Client: The target is a septum formation family protein from Silanimonas sp.

Target sequence: MSVRLLAPFAIALSLAACGAPNADGTEDVGVFDLAVGDCLIDDTSGEVSETVKIACDKPHLSEVYHLFDLPGGAFPESGVMDKAVEGGCLAAFESYVGLDYDSSEYVFTTLEPTPESWANGDQEVVCMLATQDGSKVTGSLRNAKR

Starting minibinder: GLKELKKELEEYEDIVQKGRFSAASKLFVEKFVRKRVKEIDDVDENVEDEEIIEEKLEQYENFFEYFKRRFASELAKNQ

The predicted pose of the binder on its target:
């Protein structure tokens, strides 16, 4: 007589719930944990170390579409930083949205290293889609072609 | 009238383009201003319809309020 109770053992493994969201469906995340496709409800301008992620099918303020590292060495002068941001964020815009920057109704903003964060090893630029008037978007802008 | 609003938009962009702003900020203002100037030109800048002027003024004020909030640190550098 075989014991019929072995199947419940596999079901009991459903205990691994990591990264539970906040009560309102948002999730606090560090800016170095952002990934392409993440949608953000927080206005992540300026000097921030954390932001708020939300499902892209919910209204959100921005969407991460590209991340890249600046070359190592001395912290870039402002003109060098600007050209690197253009080379990375503007170039990646068309590939993600499906329409070039000048033709699209959307814009981008960035999180960039500061002299202080650079000294602590931060070389990352985060490129994020946004609207021209700060209104929220529902749904991902990947291949939106707008 | 719309002629005055157009002039104000162009002056604002000139200040941003000549100031200490990031590439993202300059591209952002450039896109907004070029589109709004084209919309004014397409209607006729001499239009004096108060309702049309009020609608565009509200749109532009919302943009500038948003721009100030989003780029506050850059604005402080240009004080």
């Amino acid at each position: 007589m075989s014991v019929r109770l072995l199947a419940p053992f596999a079901i009991a493994l459903s205990l691994a719930a990591c990264g539970a969201p906040n009560a309102d469906g948002t999730e606090d995340v560090g800016v170095f944990d952002l990934a392409v496709g993440d949608c953000l409800i927080d206005d992540t301008s300026g000097e921030v170390s954390e932001t708020v992620k939300i499902a892209c099918d919910k209204p959100h303020l921005s969407e991460v579409y590209h991340l890249f590292d600046l070359p190592g060495g001395a912290f870039p002068e402002s003109g060098v930083m600007d050209k690197a941001v253009e080379g990375g964020c503007l170039a990646a815009f068309e590939s993600y949205v499906g329409l070039d920057y000048d033709s699209s109704e959307y814009v981008f903003t960035t999180l960039e290293p500061t002299p202080e964060s650079w000294a602590n090893g931060d070389q990352e630029v985060v490129c994020m889609l946004a609207t021209q008037d700060g209104s929220k978007v529902t749904g991902s802008l990947r291949n939106a072609k707008r | 009238g719309l002629k005055e609003l157009k002039k104000e938009l162009e002056e604002y962009e000139d200040i941003v383009q000549k100031g200490r702003f990031s590439a993202a900020s300059k591209l952002f203002v450039e896109k907004f201003v070029r589109k709004r100037v084209k919309e004014i030109d397409d209607v006729d800048e001499n239009v004096e319809d108060e309702e049309i002027i009020e609608e565009k003024l509200e749109q532009y004020e919302n943009f500038f309020e948003y721009f100030k909030r989003r780029f506050a640190s850059e604005l402080a550098k240009n004080q």

Consultant: All structures and binding outcomes here are computed predictions, not measurements.

Client: Binder F32, in helix 2, only grazes target Q132. Verdict on F32→P?

Consultant: Detrimental, by prediction. No reliable binding pose emerges. Proline lacks the backbone hydrogen bond donor a helix needs, so it probably distorts helix 2.

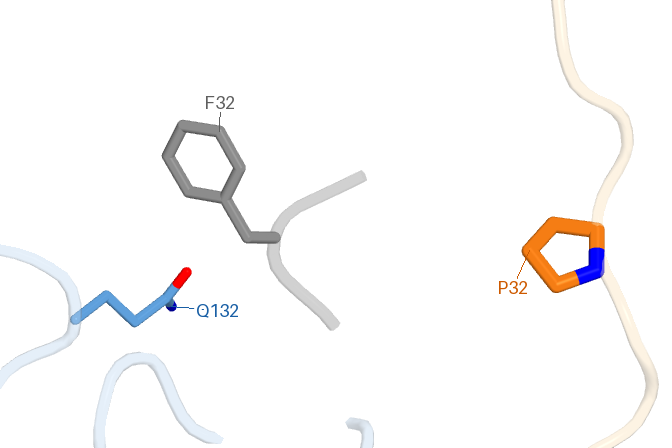
F32→P near target Q132, with the old side chain gray, the new one orange and the target blue. In every panel, a dashed line is a polar contact in that particular model; the text follows the consensus of the predictions, so the two can differ.

Client: In binder helix 2, A24 packs against target F108, L27 against Y101 and F108, and F28 against V107 and Q132. Could A24→L/L27→F/F28→W give a tighter hold?

Consultant: No, a looser hold is predicted, with no dependable pose. Three larger side chains may overcrowd this face. The start remains our best so far, the incumbent.

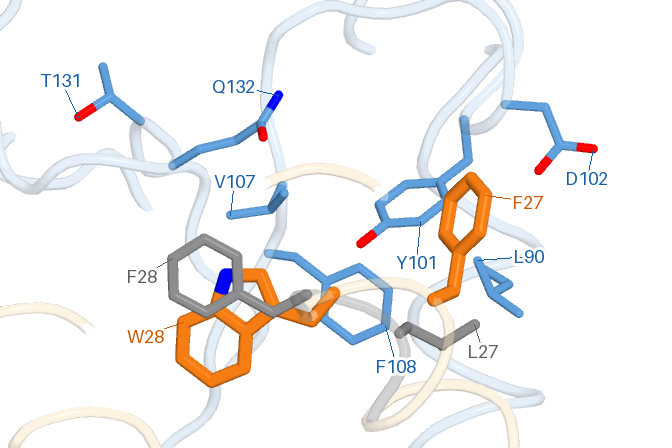
F28→W and L27→F near target Y101, V107, F108 and Q132.

Client: Should I expect K35→I/R69→L/R70→L to boost binding? Binder K35, in helix 2, has no steady contact; in helix 3, R69 brushes target D43 and S45, and R70 rests on T109.

Consultant: Yes, a boost is predicted, making this the incumbent. I35 grazes target Q132, neither leucine makes steady contact, and binder E30 now lies near the like-charged target D102. These contacts don't explain the gain.

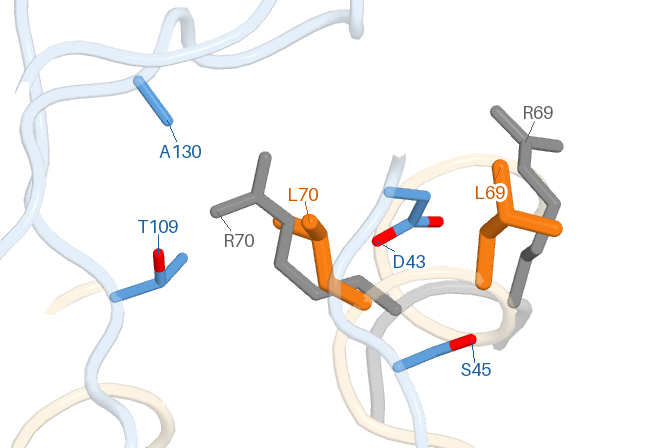
R70→L and R69→L near target D43, S45 and T109.

Client: In binder helix 3, Y66 leans on target D133, while L70 and S73 have no steady partner. Verdict on Y66→F/L70→F/S73→A?

Consultant: Strongly detrimental in the predictions, and the pose is uncertain. Losing two hydroxyls or adding a ring might change how helix 3 sits, but no single mutation can be blamed.

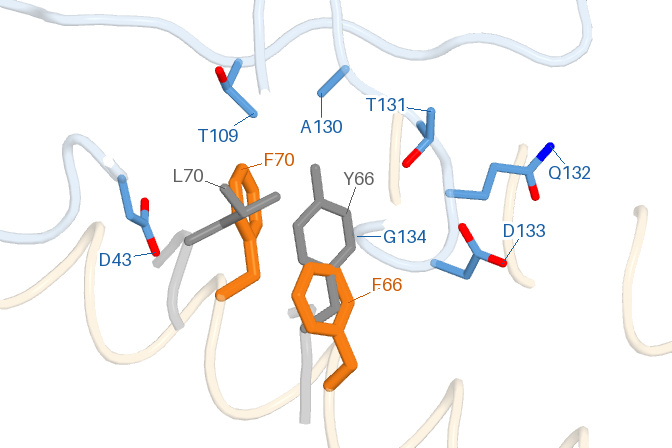
Y66→F and L70→F near target T109, Q132 and D133.

Client: Binder S22, in the loop before helix 2, lightly touches target D82 and E112. Could S22→K tighten the hold?

Consultant: No, the modelled hold is far looser. Lysine would seem to suit those acidic neighbours, but there is no trustworthy pose to explain the loss.

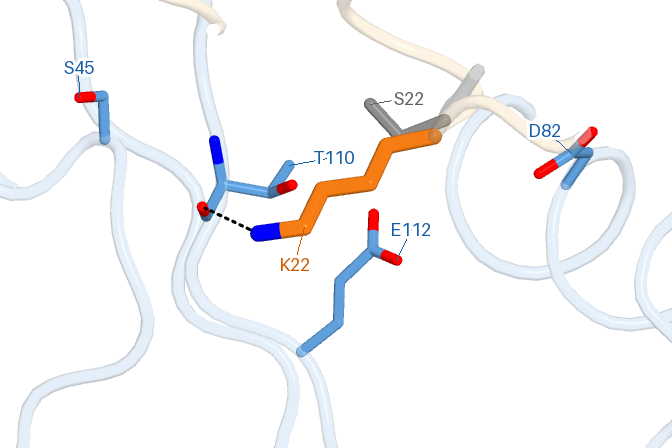
S22→K near target D82, T110 and E112.

Client: Should I expect a boost from S22→K/Y66→N, which also replaces the binder tyrosine lying against target D133?

Consultant: Yes, the predictions show a boost, and both mutations carry forward. K22 hydrogen-bonds to the backbone of target T110 and packs against E112; N66 has no steady contact. Since S22→K fares badly alone, its effect apparently depends on the rest of the binder.

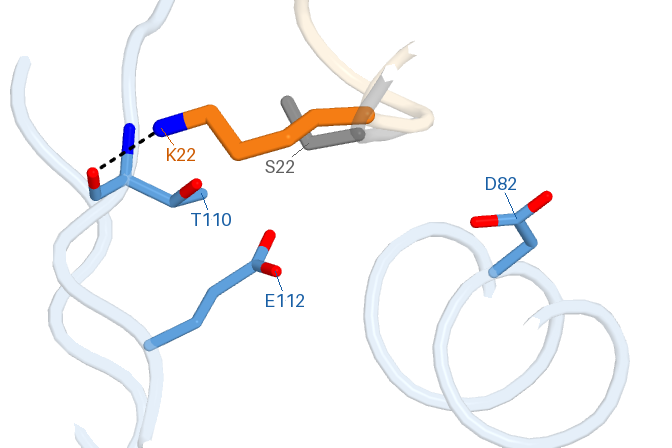
S22→K in the paired variant, near target D82, T110 and E112.

Client: Binder F67, in helix 3, has no consistent target contact. Verdict on F67→V?

Consultant: Predicted to be very detrimental. V67 skims target Q132, and binder A23 loses its packing against target V85. In this background, the smaller side chain may shift how the binder sits.

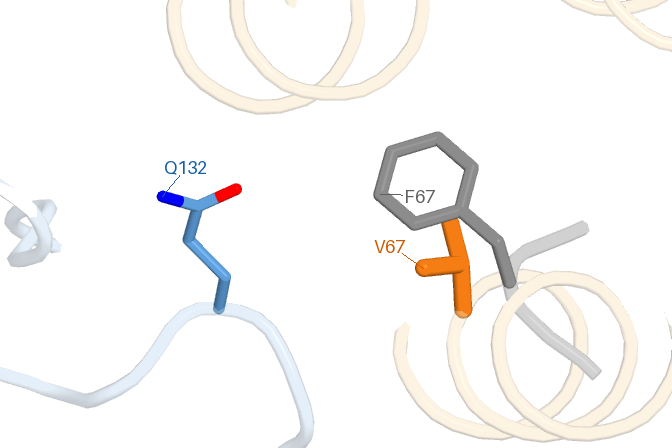
F67→V beside target Q132.

Client: Could F28→Y/E30→K/L70→K give a tighter hold? Binder F28 contacts target V107 and Q132, with a backbone hydrogen bond to Y101. Binder E30 is near target D102, and binder L70 grazes Q132.

Consultant: No, expect a much looser hold, with no settled pose. Any relief of charge repulsion may be outweighed by putting a hydroxyl into the packing around position 28, though these effects aren't separated.

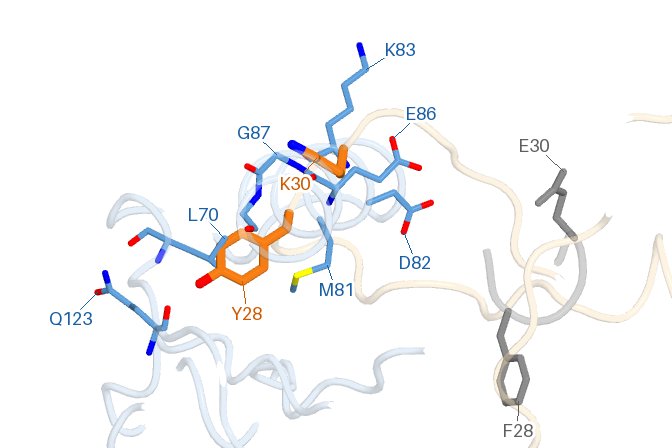
F28→Y and E30→K, with target M81, D82 and E86 among the residues drawn.

Client: F28→L/E30→Y/K31→L changes two of those positions plus binder K31, which hydrogen-bonds to the backbone of target Y101, S104 and Y106 and lies against Y101 and V107. Should I expect a boost?

Consultant: No, expect a steep decline. The pose is unresolved. Leucine's side chain cannot replace lysine's hydrogen bonds, a plausible cause, although the other mutations may contribute.

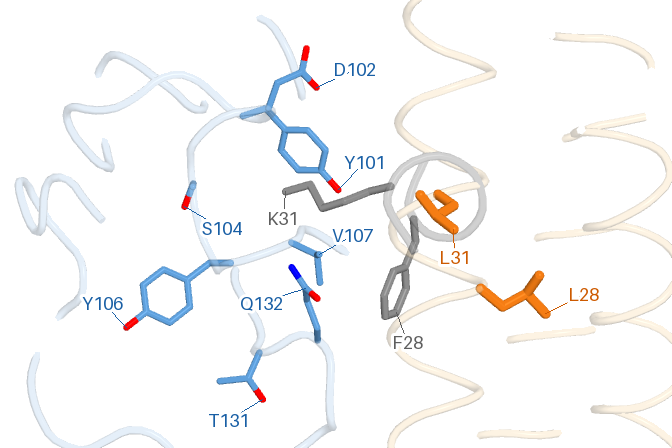
K31→L and F28→L near target Y101, S104, Y106 and V107.

Client: Binder A23, early in helix 2, nestles against target D82 and V85. Verdict on A23→N/F28→Y/E30→K, again altering the ring on target V107 and the acid near D102?

Consultant: Heavily detrimental, as modelled, without a reliable pose. F28→Y/E30→K now appears in two poor variants, which casts suspicion on that pair, but asparagine could also crowd position 23.

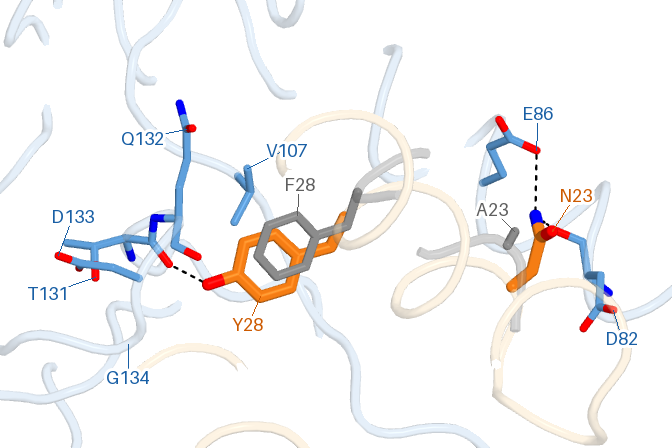
F28→Y and A23→N near target D82, E86, V107 and Q132.

Client: Binder F63, in helix 3, presses against target D133. Could F63→A tighten the hold?

Consultant: Yes, a tighter hold is predicted, and this becomes the incumbent. A63 makes no steady target contact. A bulky, nonpolar ring is probably a poor neighbour for that charged loop residue.

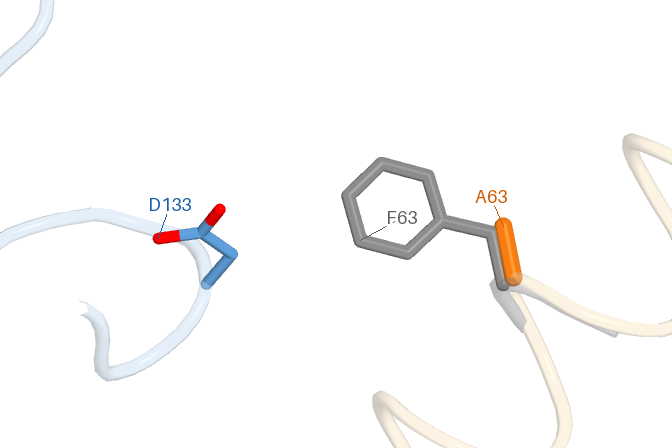
F63→A beside target D133.

Client: Should I expect K22→S/F28→P/I52→L to boost binding? Binder K22 engages target T110 and E112, F28 meets Y101, V107 and Q132, and I52 in helix 3 has no steady partner.

Consultant: No, expect a large decline. No convincing pose remains. Proline likely disrupts helix 2 while removing the ring, and serine may be too short to reach target T110.

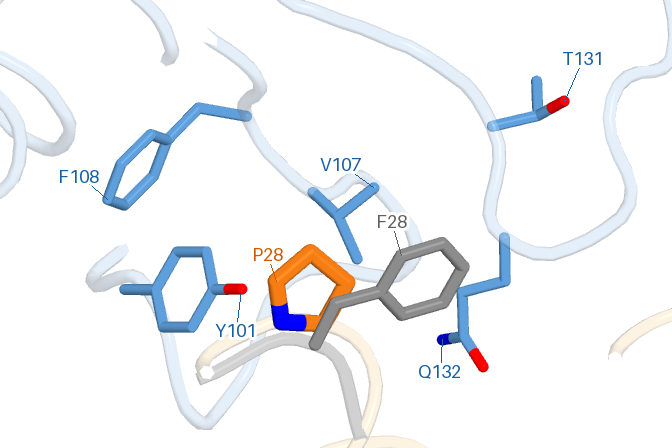
F28→P near target Y101, V107 and Q132.

Client: Verdict on K22→L/A24→F/K31→Q? Both binder lysines hydrogen-bond to the target backbone, and A24 sits against target F108 and T109.

Consultant: Severely detrimental in the predictions, with the pose undetermined. Leucine offers no side-chain hydrogen bond, glutamine is shorter and uncharged, and phenylalanine may not fit where alanine does. Any of these could matter.

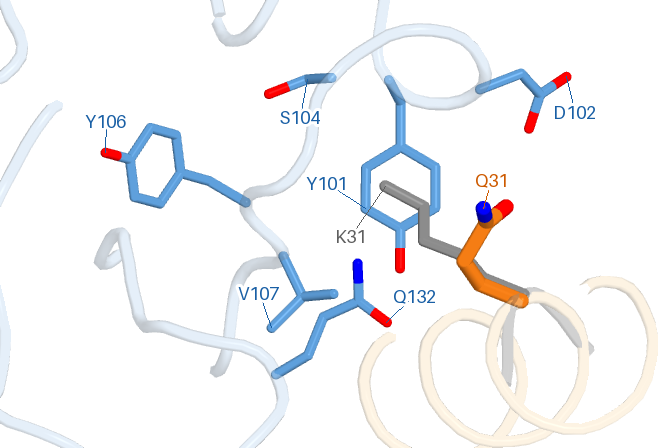
K31→Q near target Y101, S104 and Y106.

Client: Binder D44, in helix 2, has no lasting contact with the target. Could D44→L give a tighter hold?

Consultant: No, the predicted hold stays similar, and the incumbent keeps D44. Leucine finds no partner either, presumably because this position lies away from the interface.

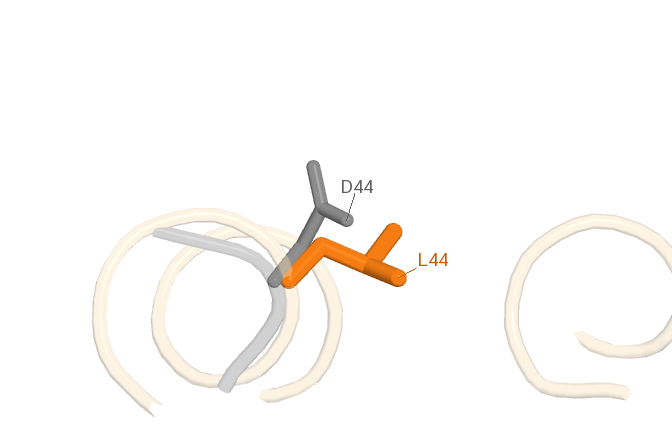
D44→L, with no target residue close enough to draw.

Client: In binder helix 3, N66 and L69 lack steady contacts, and F67 just brushes target Q132. Should I expect N66→Y/F67→V/L69→R to boost binding?

Consultant: Yes, a large boost is predicted, giving a new incumbent. The restored Y66 packs against target Q132, D133 and G134, V67 brushes Q132, and R69 has no steady partner. Elsewhere, binder K22 gains a hydrogen bond to target T110, F28 reaches T109, and F32 settles against Q132. Binder A23 loses target V85, A24 loses T109, and F28 loses its backbone bond to Y101.

The binder seems to reseat itself. F67→V fares badly alone, and removing Y66 was part of an earlier gain, so the credit belongs to the combination.

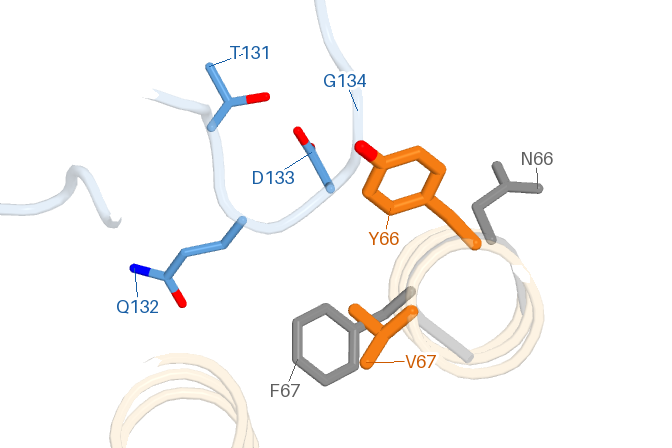
N66→Y and F67→V near target Q132, D133 and G134.

Client: Verdict on L27→M/K31→L/L70→R? Binder L27 lies against target Y101 and F108, K31 bonds to the backbone of Y101, S104 and Y106, and L70 skims S45 and T109.

Consultant: Sharply detrimental, by prediction, with no clear pose. Each variant replacing K31 fares badly, suggesting its hydrogen bonds matter, though each carries other mutations too.

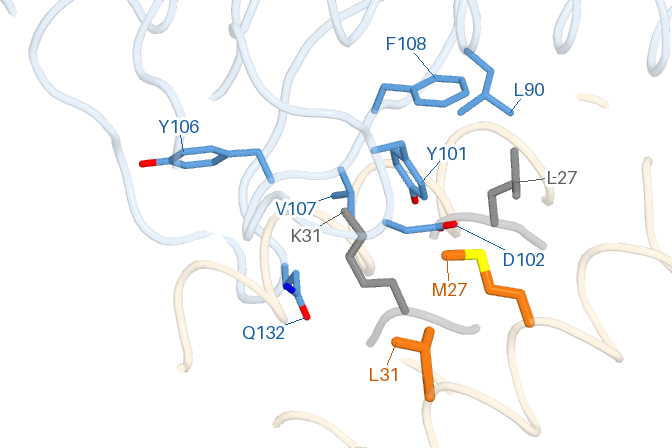
K31→L and L27→M near target Y101, Y106, V107 and F108.

Client: Binder K22 hydrogen-bonds to target T110, including its backbone. Could K22→Y tighten the hold?

Consultant: No, a far looser hold is computed, and the placement is uncertain. A rigid, neutral ring probably cannot reproduce lysine's flexible reach to T110 amid acidic target residues.

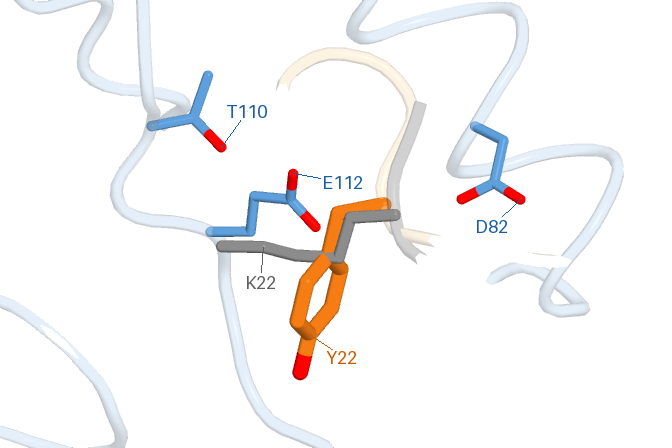
K22→Y near target D82, T110 and E112.

Client: Should I expect a boost from F28→H/A63→L/L70→I? Binder F28 rests on target V107, T109 and Q132, A63 now meets D133, and L70 grazes S45 and T109.

Consultant: No, expect a major decline. H28 keeps target V107 and Q132, adds a backbone hydrogen bond to Y101 and bonds to Q132's backbone, but loses T109. L63 still meets target D133, and I70 has no steady contact. The added bonds may not repay the loss of nonpolar packing, or renewed bulk at 63 may hurt.

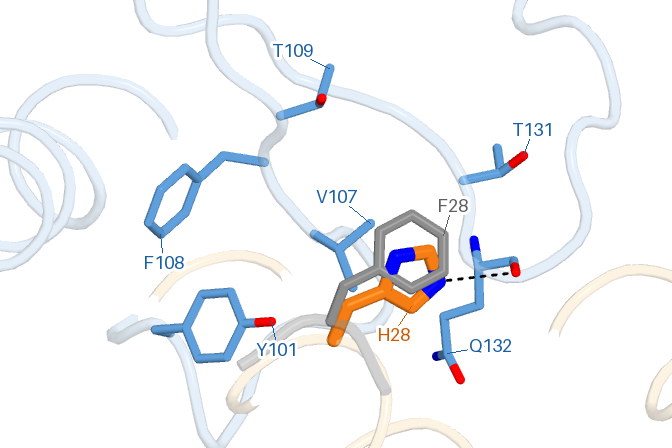
F28→H near target Y101, V107, T109 and Q132.

Client: Binder A23 tucks against target D82 and E86, with a backbone hydrogen bond to D82. Verdict on A23→L?

Consultant: Highly detrimental, as predicted, leaving no dependable pose. Leucine is probably too bulky for such a close approach to this acidic target helix.

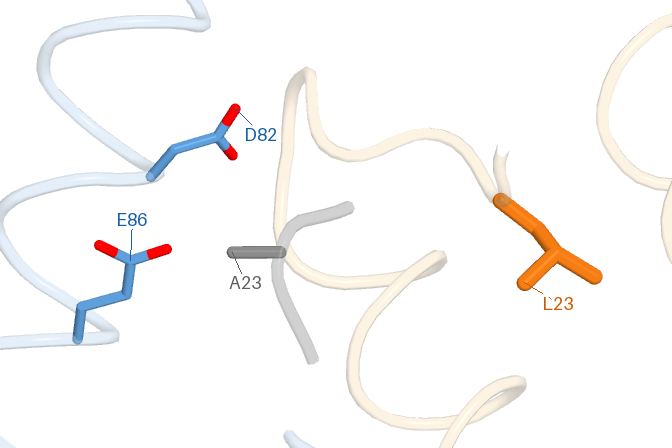
A23→L near target D82 and E86.

Client: Which design comes out best overall?

Consultant: The incumbent formed by N66→Y/F67→V/L69→R, predicted to bind far better than the start, with a confidently modelled interface. Its net mutations are S22→K/K35→I/F63→A/F67→V/R70→L.

Final sequence: GLKELKKELEEYEDIVQKGRFKAASKLFVEKFVRIRVKEIDDVDENVEDEEIIEEKLEQYENAFEYVKRLFASELAKNQ

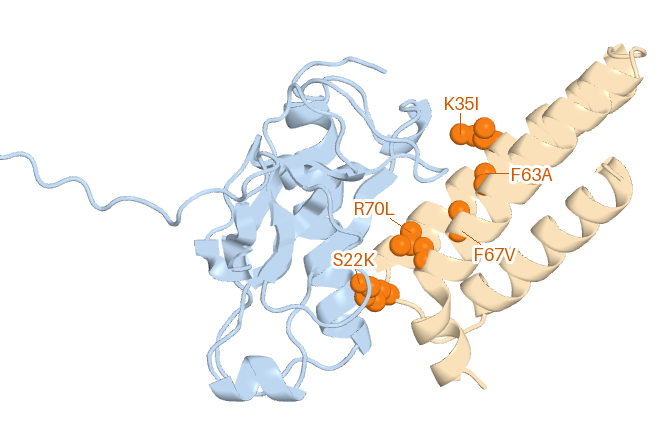
The whole final complex, with the target pale blue, the binder pale orange and side chains that differ from the start as orange spheres.

Client: What does this target want from a binder?

Consultant: The predictions favor an interface carried by helix 2 and the loop before it. Binder position 23 should stay small against target D82 and E86, as probably should 24 against F108. Nonpolar L27 and F28 cover target Y101 and the strand from V107 to T109. Lysines suit both ends of this patch, with K22 bonding to target T110 and K31 to the backbone of Y101, S104 and Y106. The evidence for 24, 27, 28 and 31 comes from contacts and combined mutations only.

Beside that patch, binder F32 packs against target Q132 and R36 hydrogen-bonds to it. Helix 3 meets the same target loop, where the predictions favor a small residue at 63 and, in the final combination, tyrosine at 66.

They argue against proline in helix 2, extra bulk at its close contacts, polar replacements for F28, and losing either lysine. Positions 22, 66 and 67 are best judged in combination, since the same mutation can fare very differently as the rest of the binder changes.